Designing a minibinder against Paenibacillus CheW

The target is the chemotaxis protein CheW from Paenibacillus: MSAPMRYVQFGIGGESYAIPIQEVSEIIRVQAITAIPAGREDMIGVIELREKVVPIISLRKAFGLPDVPPMKQARIVVVRRGMEHIGIVVDCVYKIANVSGITASPERFGRRNGHYLSGMCLTDMGMVALLDMDRLLLHG

The starting binder is: PNRRLTKEEVRRQQREFARRYGGTERGVRLYAKAYMALIRLFGRETMEELFPEVELPETEEEAERSFREFLREEGLYRPRRRR

Backbone model:
């Protein structure tokens, strides 16, 4: 069961992922990212956004994909976490989509990124993996 | 994909930050704010596991003092003389 919910659908490594739109504060073009010691390979630095400092995670690095320069379509999806914000770099943002159910068991695909996912769902554009921000932030 | 940073790796990244933002008070505040944001987002336990050789600051002011000390040790601290 799922109520009709809207999700931001985005791409990493040729595969589609989504997060609930209510978790997204904004989507911006990739800016220069200031490197800072972070202790996590996927934590690549920070940006200044409207007088706030926003830490940036590379999903390619978090998913164990080759580290390549950002594509032309690359975006930073700024996600709200309580009173803080965090940016995730994605290869592209597709659209805002309705999601109406979970079609497959997502957690046990044997994929390197499976532990970051809370589910899989079917959309009008095909199968999409649901990214769980809590798992992303708490796990390495 | 996560790995623990050694003290040497932290210092190298701190030097790179200082090259970009200088050893100025603005750079110190930016570094401290960024670091405190990481601690709030990831949680102190997680950050302590990632930085086992470094004591994490409890406040932004402590983070500022710690980074100033680093800058002084490296000869990079330039609070008002960046001309």
């Amino acid at each position: 069961m799922s109520a009709p919910m809207r999700y931001v659908q985005f791409g990493i490594g040729g595969e589609s992922y989504a997060i609930p739109i209510q978790e997204v504060s904004e989507i911006i073009r990739v800016q220069a990212i200031t490197a800072i010691p972070a202790g996590r390979e996927d934590m690549i630095g920070v940006i200044e956004l409207r007088e706030k400092v926003v830490p940036i995670i590379s999903l390619r690095k978090a998913f164990g994909l080759p580290d390549v320069p950002p594509m032309k379509q690359a975006r930073i999806v700024v996600v709200r976490r309580g009173m803080e914000h965090i940016g995730i770099v994605v290869d592209c943002v597709y659209k805002i989509a309705n999601v109406s159910g979970i079609t497959a068991s997502p957690e046990r695909f044997g994929r390197r990124n499976g532990h970051y996912l809370s589910g899989m769902c079917l959309t009008d554009m095909g199968m999409v993996a649901l990214l769980d921000m809590d798992r992303l932030l708490l796990h390495g | 994909p996560n790995r623990r940073l050694t003290k040497e790796e932290v210092r190298r990244q701190q030097r790179e930050f200082a090259r970009r933002y200088g050893g100025t008070e603005r750079g110190v505040r930016l570094y401290a704010k960024a670091y405190m944001a990481l601690i709030r987002l990831f949680g102190r336990e997680t950050m302590e596991e990632l930085f086992p050789e470094v004591e994490l600051p409890e406040t932004e002011e402590e983070a500022e003092r710690s980074f100033r000390e680093f800058l002084r040790e490296e000869g990079l601290y330039r609070p008002r003389r960046r001309r």

Every structure and binding outcome here is a computed prediction, with no experiment behind it.

1. How should the Q13E mutant rank against the starting design in binding the target? Prediction: about level, so the starting design remains the current lead. In the binder's first helix, Glu13 rests on target Pro37 just as Gln13 does, and the new charge finds no partner. Elsewhere, binder Arg3 trades its salt bridge with target Glu41 for a backbone hydrogen bond with target Gly39.

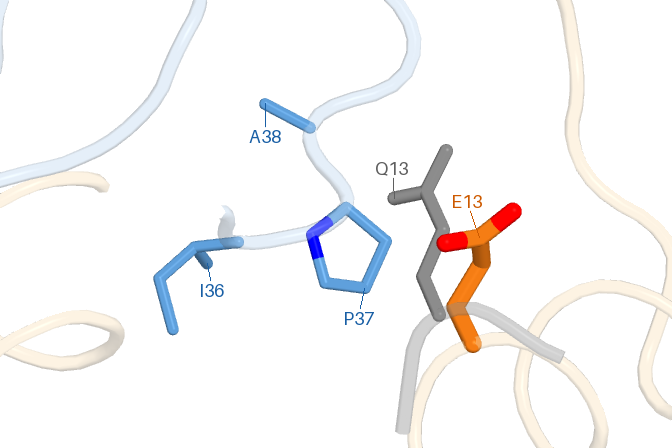
Q13E beside target Ile36, Pro37 and Ala38, with the old side chain in gray, the new one in orange and the target's residues in blue. Only one of the repeated predictions is pictured each time, with dashes for its possible hydrogen bonds; a bond that most other predictions lack is treated as absent in the text.

2. What does K33R do to the interaction with the target? Prediction: nothing notable, and the mutation is not kept. Lys33, in the binder's second helix, only grazes target Val53, whereas arginine packs against it. Binder Leu38 meanwhile loses contact with target Ala38. Either long, positive side chain seems acceptable here.

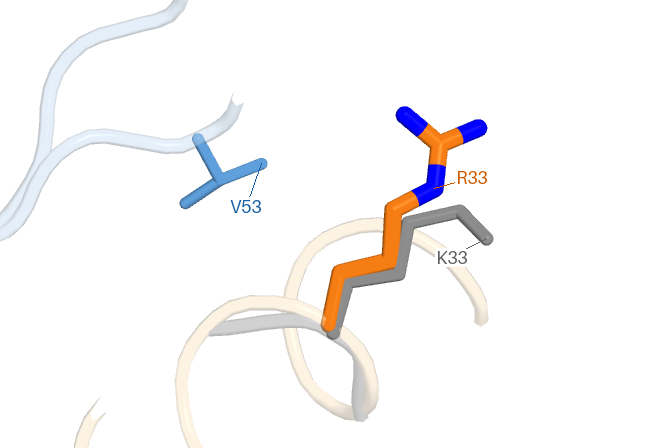
K33R beside target Val53.

3. Would ordering L5Y with L41R give me a better binder than the current lead? Prediction: no, a far worse one. In the lead, Leu5 of the binder's opening loop touches target Gly39, and Leu41 of the second helix lies against target Pro55, Arg81 and Glu84. The mutant cannot be placed on the target with confidence, so there are no new contacts to read. A bulky ring by the target's loop or a positive charge near Arg81 could be responsible.

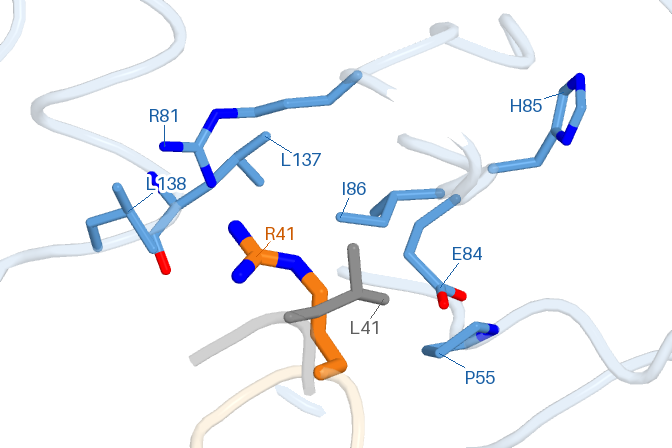
L41R with target residues including Pro55, Arg81 and Glu84.

4. Where should the F17W and Y35R double mutant rank against the current lead? Prediction: above it, and both mutations are carried forward. In the first helix, Phe17 touches only target Thr34, while the larger tryptophan also reaches Ile36 and Val46. In the second helix, Tyr35 hardly meets the target, but arginine packs against target Ile36 and hydrogen-bonds to the backbone of Pro37. Either mutation could account for the gain, which comes despite binder Arg3 losing its salt bridge with target Glu41.

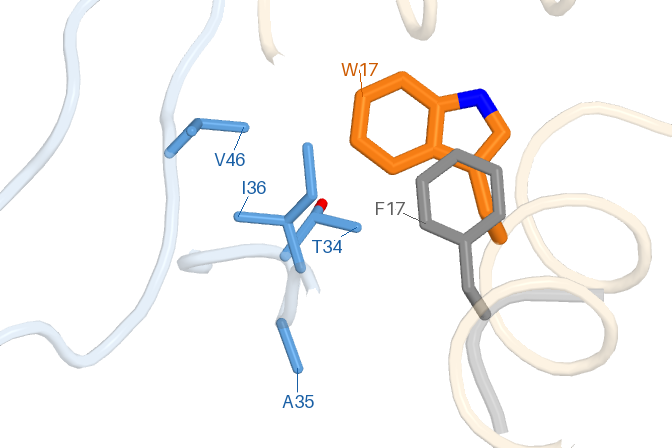
F17W beside target Thr34, Ala35, Ile36 and Val46.

5. What do V10W and Y31F together do to the interaction? Prediction: they loosen it, and the lead stands. Trp10, in the first helix, touches target Pro37 as valine does, so its bulk brings no new partner. In the second helix, Tyr31 lies on target Ile36, whereas Phe31 lies on Pro37. Binder Arg35 loses both its packing on Ile36 and its hydrogen bond to Pro37, which may explain the decline, though neither mutation can be singled out.

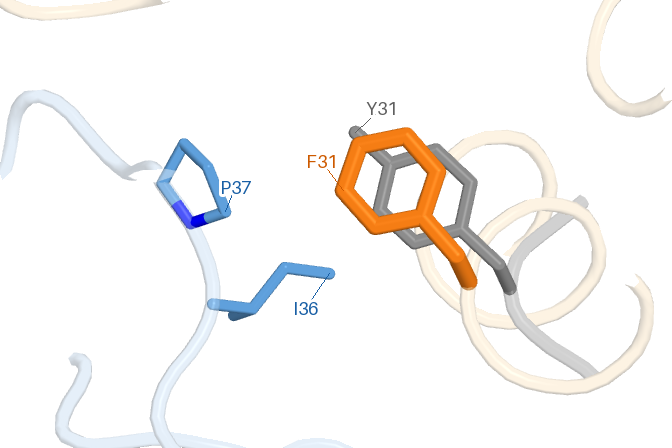
Y31F beside target Ile36 and Pro37.

6. Would F51Y give me a better binder than I have now? Prediction: no, a worse one, so it is set aside. Phe51, in the loop after the binder's third helix, covers target Pro37 and Ala38. Tyrosine keeps the Pro37 contact and hydrogen-bonds to that residue's backbone, but it leaves Ala38, and binder Arg35 loses its own bond to Pro37. The added hydroxyl appears to compete with an existing hydrogen bond.

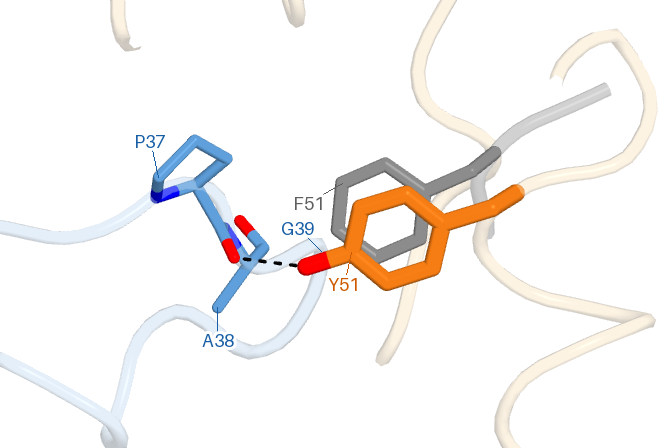
F51Y beside target Pro37, Ala38 and Gly39.

7. How should A37Y rank against the current lead? Prediction: below it, leaving the lead unchanged. Ala37, in the binder's second helix, sits on target Pro55. Tyrosine keeps that contact, reaches Glu84 and hydrogen-bonds to the backbone of His85. However, binder Arg40 and Leu41 stop packing against target Glu84, and binder Phe42 leaves target Leu137. The large ring probably makes its contacts at its neighbours' expense.

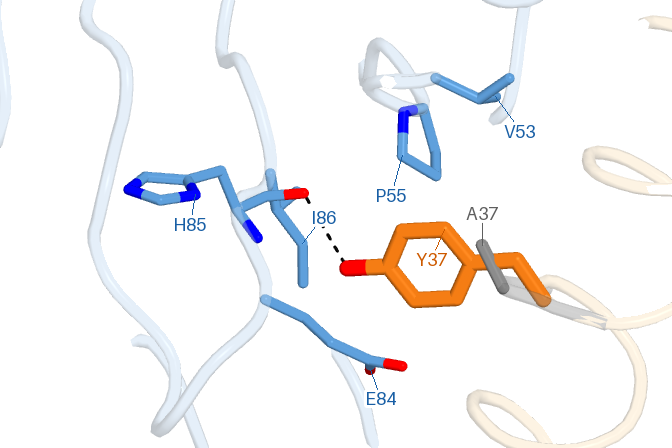
A37Y beside target Val53, Pro55, Glu84, His85 and Ile86.

8. What does Q13I do to the interaction? Prediction: it tightens it, and this mutant becomes the current lead. Gln13 touches only target Pro37, while isoleucine spreads across Ala35, Ile36 and Pro37. Binder Tyr31, Ala34 and Arg35 also gain contacts along this loop. That stretch of the target is nonpolar, which plausibly explains why a branched hydrocarbon helps where glutamate makes no difference.

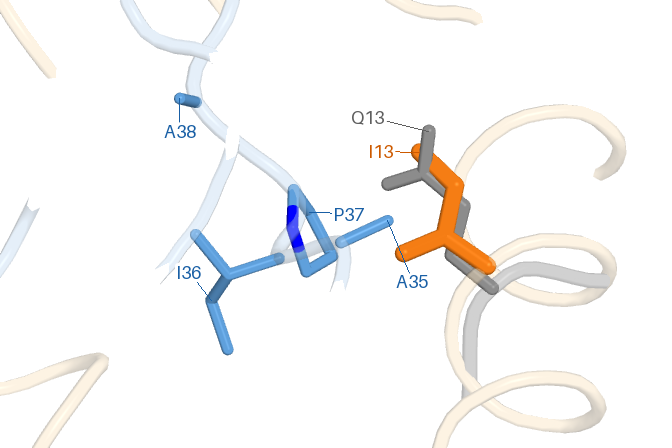
Q13I beside target Ala35, Ile36, Pro37 and Ala38.

9. Would ordering R3Y with A37L improve on the current lead? Prediction: no, it gives a far worse binder and is dropped. In the opening loop, Tyr3 retains Arg3's backbone hydrogen bond with target Gly39 and adds packing on Gly39 and Arg40. Binder Leu37 extends beyond alanine's Pro55 contact to target Val53 and Glu84. Yet three binder neighbours lose packing: Leu38 on Pro55, Arg40 on Glu84 and Leu41 on Arg81. This resembles the crowding suggested by A37Y, although R3Y may share the blame.

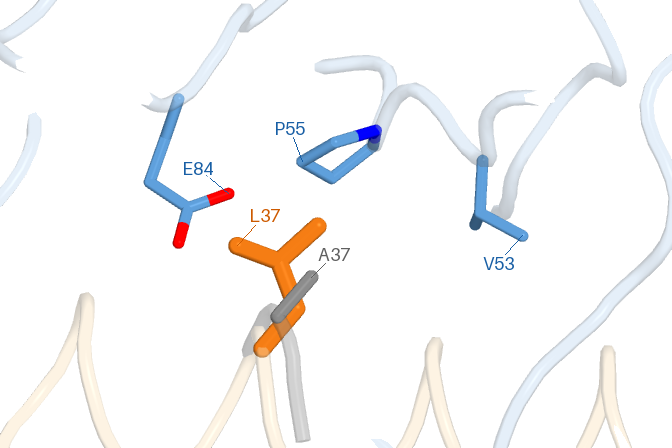
A37L beside target Val53, Pro55 and Glu84.

10. How should R3Y paired with L5F rank against the current lead? Prediction: far below it, so neither mutation is kept. In the lead, binder Arg3 makes its backbone bond with target Gly39, and Leu5 packs against Pro37 and Gly39. With both made aromatic, modelling finds no reliable bound arrangement. The opening loop may lack room for rings, but neither position is tested alone.

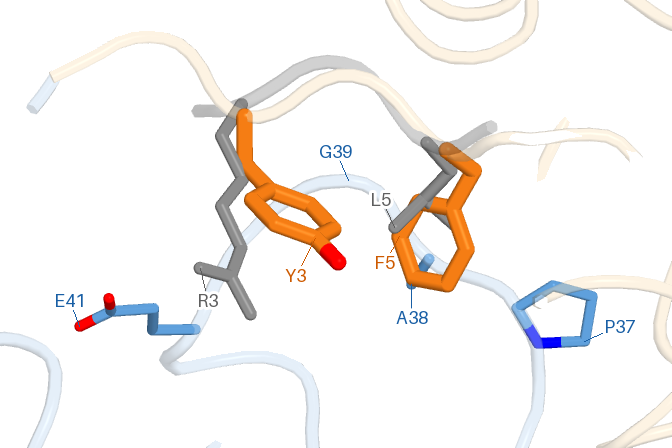
L5F and R3Y beside target Pro37, Ala38, Gly39 and Glu41.

11. What do A34G and R40K together do to the interaction? Prediction: it holds about steady, and the lead stays. Both lie in the binder's second helix. Ala34 packs against target Ile36, while glycine, lacking the methyl group, only brushes Ile36 and Val53. Lys40 preserves both the packing and the salt bridge that Arg40 makes with target Glu84, suggesting that either positive side chain can serve.

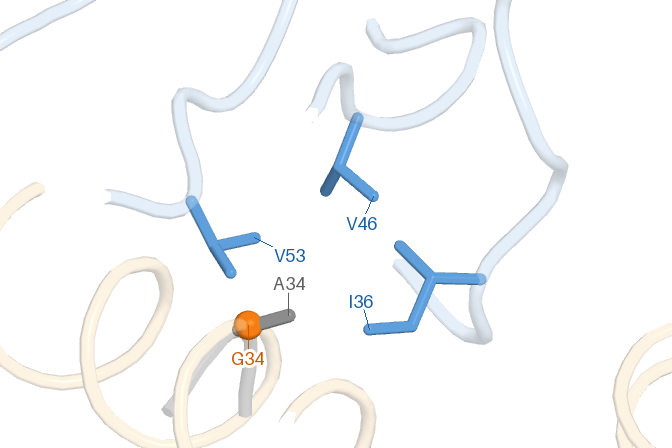
A34G beside target Ile36, Val46 and Val53.

12. Would L41M give me a better binder? Prediction: no, a far worse one, and leucine stays. Binder Leu41 fits against target Pro55, Arg81, Glu84 and Ile86, but methionine keeps only Pro55 and Ile86. Binder Ala37 also comes away from Pro55, and binder Arg40 stops packing on Glu84. Both side chains are hydrophobic and similar in size, so leucine's particular branched shape probably matters.

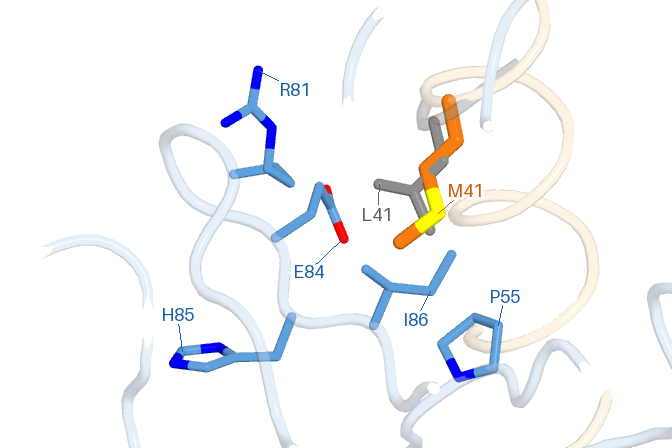
L41M beside target Pro55, Arg81, Glu84, His85 and Ile86.

13. Where should W17F with R20A rank against the current lead? Prediction: above it, and the pair is carried forward. Restoring Phe17 gives up tryptophan's contacts with target Ile36 and Val46, leaving only Thr34. Nearby in the first helix, Ala20 still touches Thr34 but lacks arginine's hydrogen bond to it. The contacts do not explain the gain, and neither mutation is isolated. The return to phenylalanine does hint that Y35R is the useful half of mutant 4.

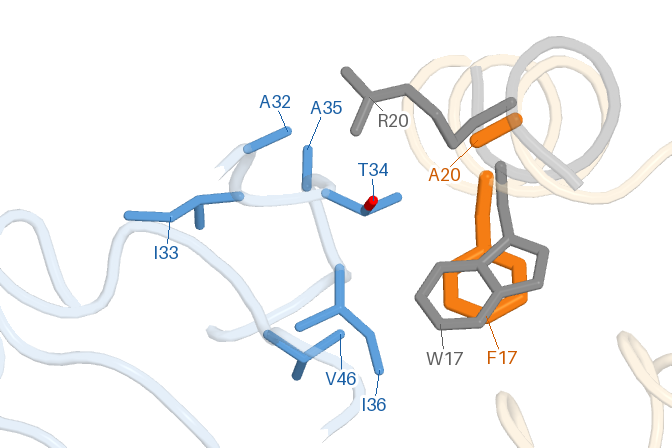
W17F and R20A with target residues including Thr34, Ile36 and Val46.

14. What do R35I and L41V together do to the interaction? Prediction: they loosen it greatly, and both are discarded. Binder Ile35 still packs against target Ile36, but its side chain cannot make arginine's hydrogen bond to the Pro37 backbone. The shorter Val41 keeps target Glu84 and picks up Leu137, while losing Pro55, Arg81 and Ile86. Either loss could matter, and L41M already suggests that position 41 is sensitive to shape.

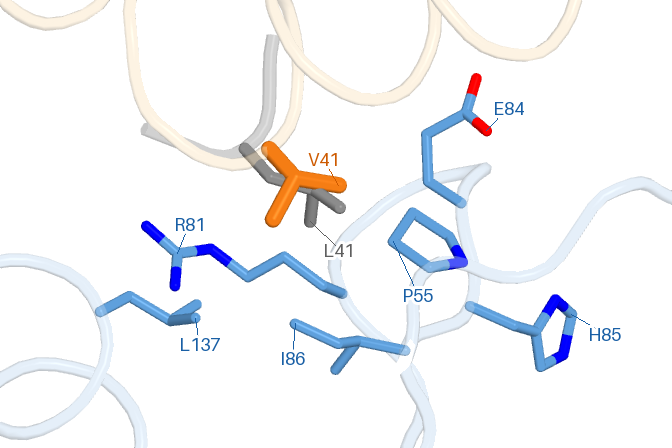
L41V with target residues including Pro55, Arg81, Glu84, Ile86 and Leu137.

15. Would ordering A20I give me a better binder than I have now? Prediction: no, a worse one, so alanine stays. Binder Ala20 packs against target Thr34, whereas isoleucine, though larger, makes only glancing contact. A new contact between binder Pro1 and target Glu41 does not make up the difference. Isoleucine branches close to the backbone and may sit awkwardly at this spot on the helix.

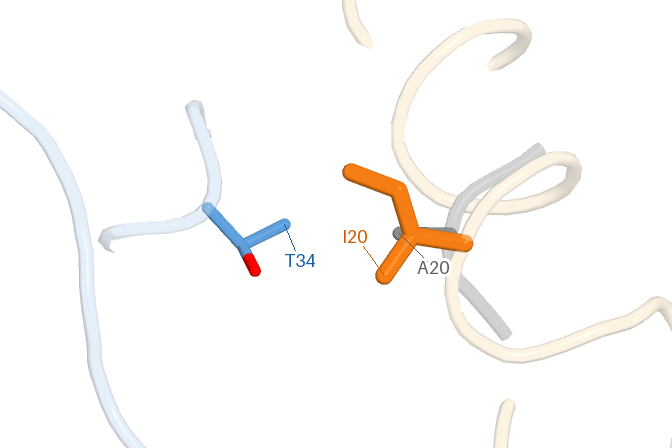
A20I beside target Thr34.

16. How should F51L rank against the current lead? Prediction: above it, making it the new lead. Leucine covers target Pro37 and Ala38 just as phenylalanine does. Binder Met47 now meets Ala38 in place of binder Leu38, and binder Asn2 packs against target Arg40. Taken with F51Y, this suggests that a compact nonpolar side chain lets the binder settle around the target's loop better than a ring does.

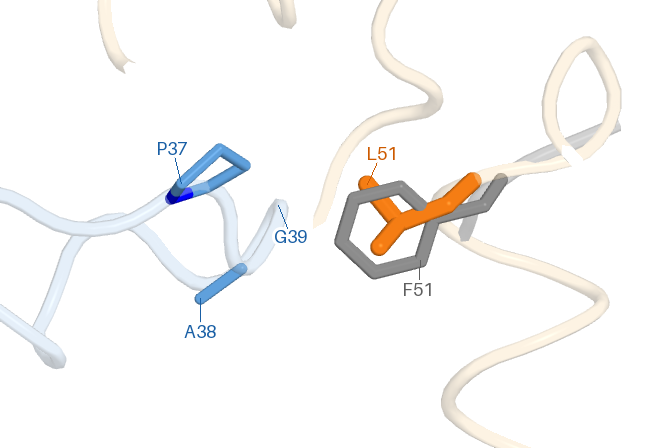
F51L beside target Pro37, Ala38 and Gly39.

17. What do R35Q and F42K together do to the interaction? Prediction: they loosen it, and the lead is retained. Binder Gln35 loses arginine's hydrogen bond to target Pro37 and scarcely reaches Ile36. Phe42, in the second helix, lies against target Arg40, Met43, Ile57, Ile86 and Leu137. Lysine keeps the first two and hydrogen-bonds to the backbone of target Ala38, but abandons the other three and brings a positive charge close to target Arg40. The lost bond, lost hydrophobic packing and repulsion could all contribute.

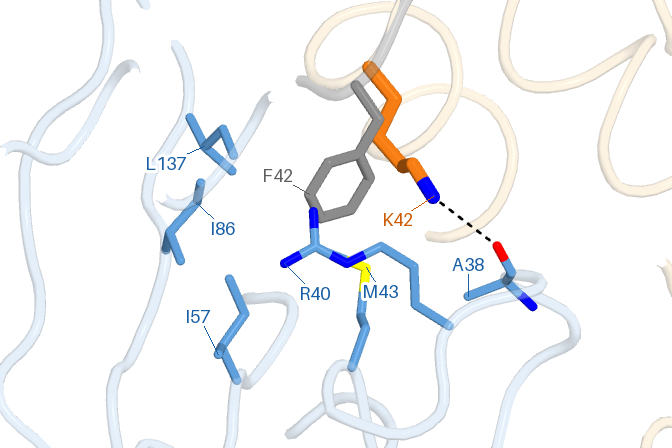
F42K beside target Ala38, Arg40, Met43, Ile57, Ile86 and Leu137.

The best design overall is mutant 16, which differs from the start by Q13I, R20A, Y35R and F51L. It is predicted to bind far better than the starting design, with a confidently modelled interface.

Its sequence is: PNRRLTKEEVRRIQREFARAYGGTERGVRLYAKARMALIRLFGRETMEELLPEVELPETEEEAERSFREFLREEGLYRPRRRR

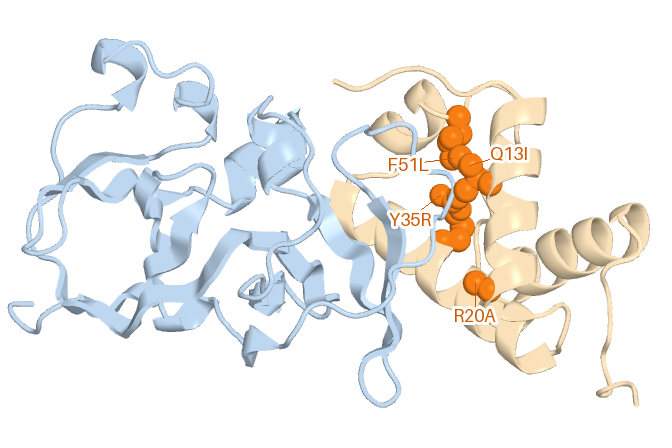
The final complex, with the target in pale blue, the binder in pale orange and the side chains that differ from the start as orange spheres.

The predictions favor a binder that closely wraps the target's loop from Thr34 to Gly39. Isoleucine at binder position 13 and leucine at 51 suit its nonpolar surface, and each helps as a single mutation. Arginine at 35 supplies a hydrogen bond to the Pro37 backbone. It is never tested alone, but every mutant that loses this bond ranks lower. Beside target Thr34, the favored pairing is Phe17 with a small Ala20.

The binder's second helix covers the neighbouring patch, where the predictions favor a small alanine at 37 over target Pro55 and leucine at 41 against Pro55, Arg81, Glu84 and Ile86. Position 40 appears to accept arginine or lysine opposite Glu84. Phe42 covers the hydrophobic group of target Met43, Ile57, Ile86 and Leu137 and seems worth keeping.

The predictions argue against bulk at binder position 37, isoleucine at 20, tyrosine at 51 and replacing Leu41. Less certainly, because the evidence comes from paired mutations, they discourage rings at 3 and 5 and a positive charge at 42. A new contact or hydrogen bond tends not to help here when it displaces those of neighbouring residues.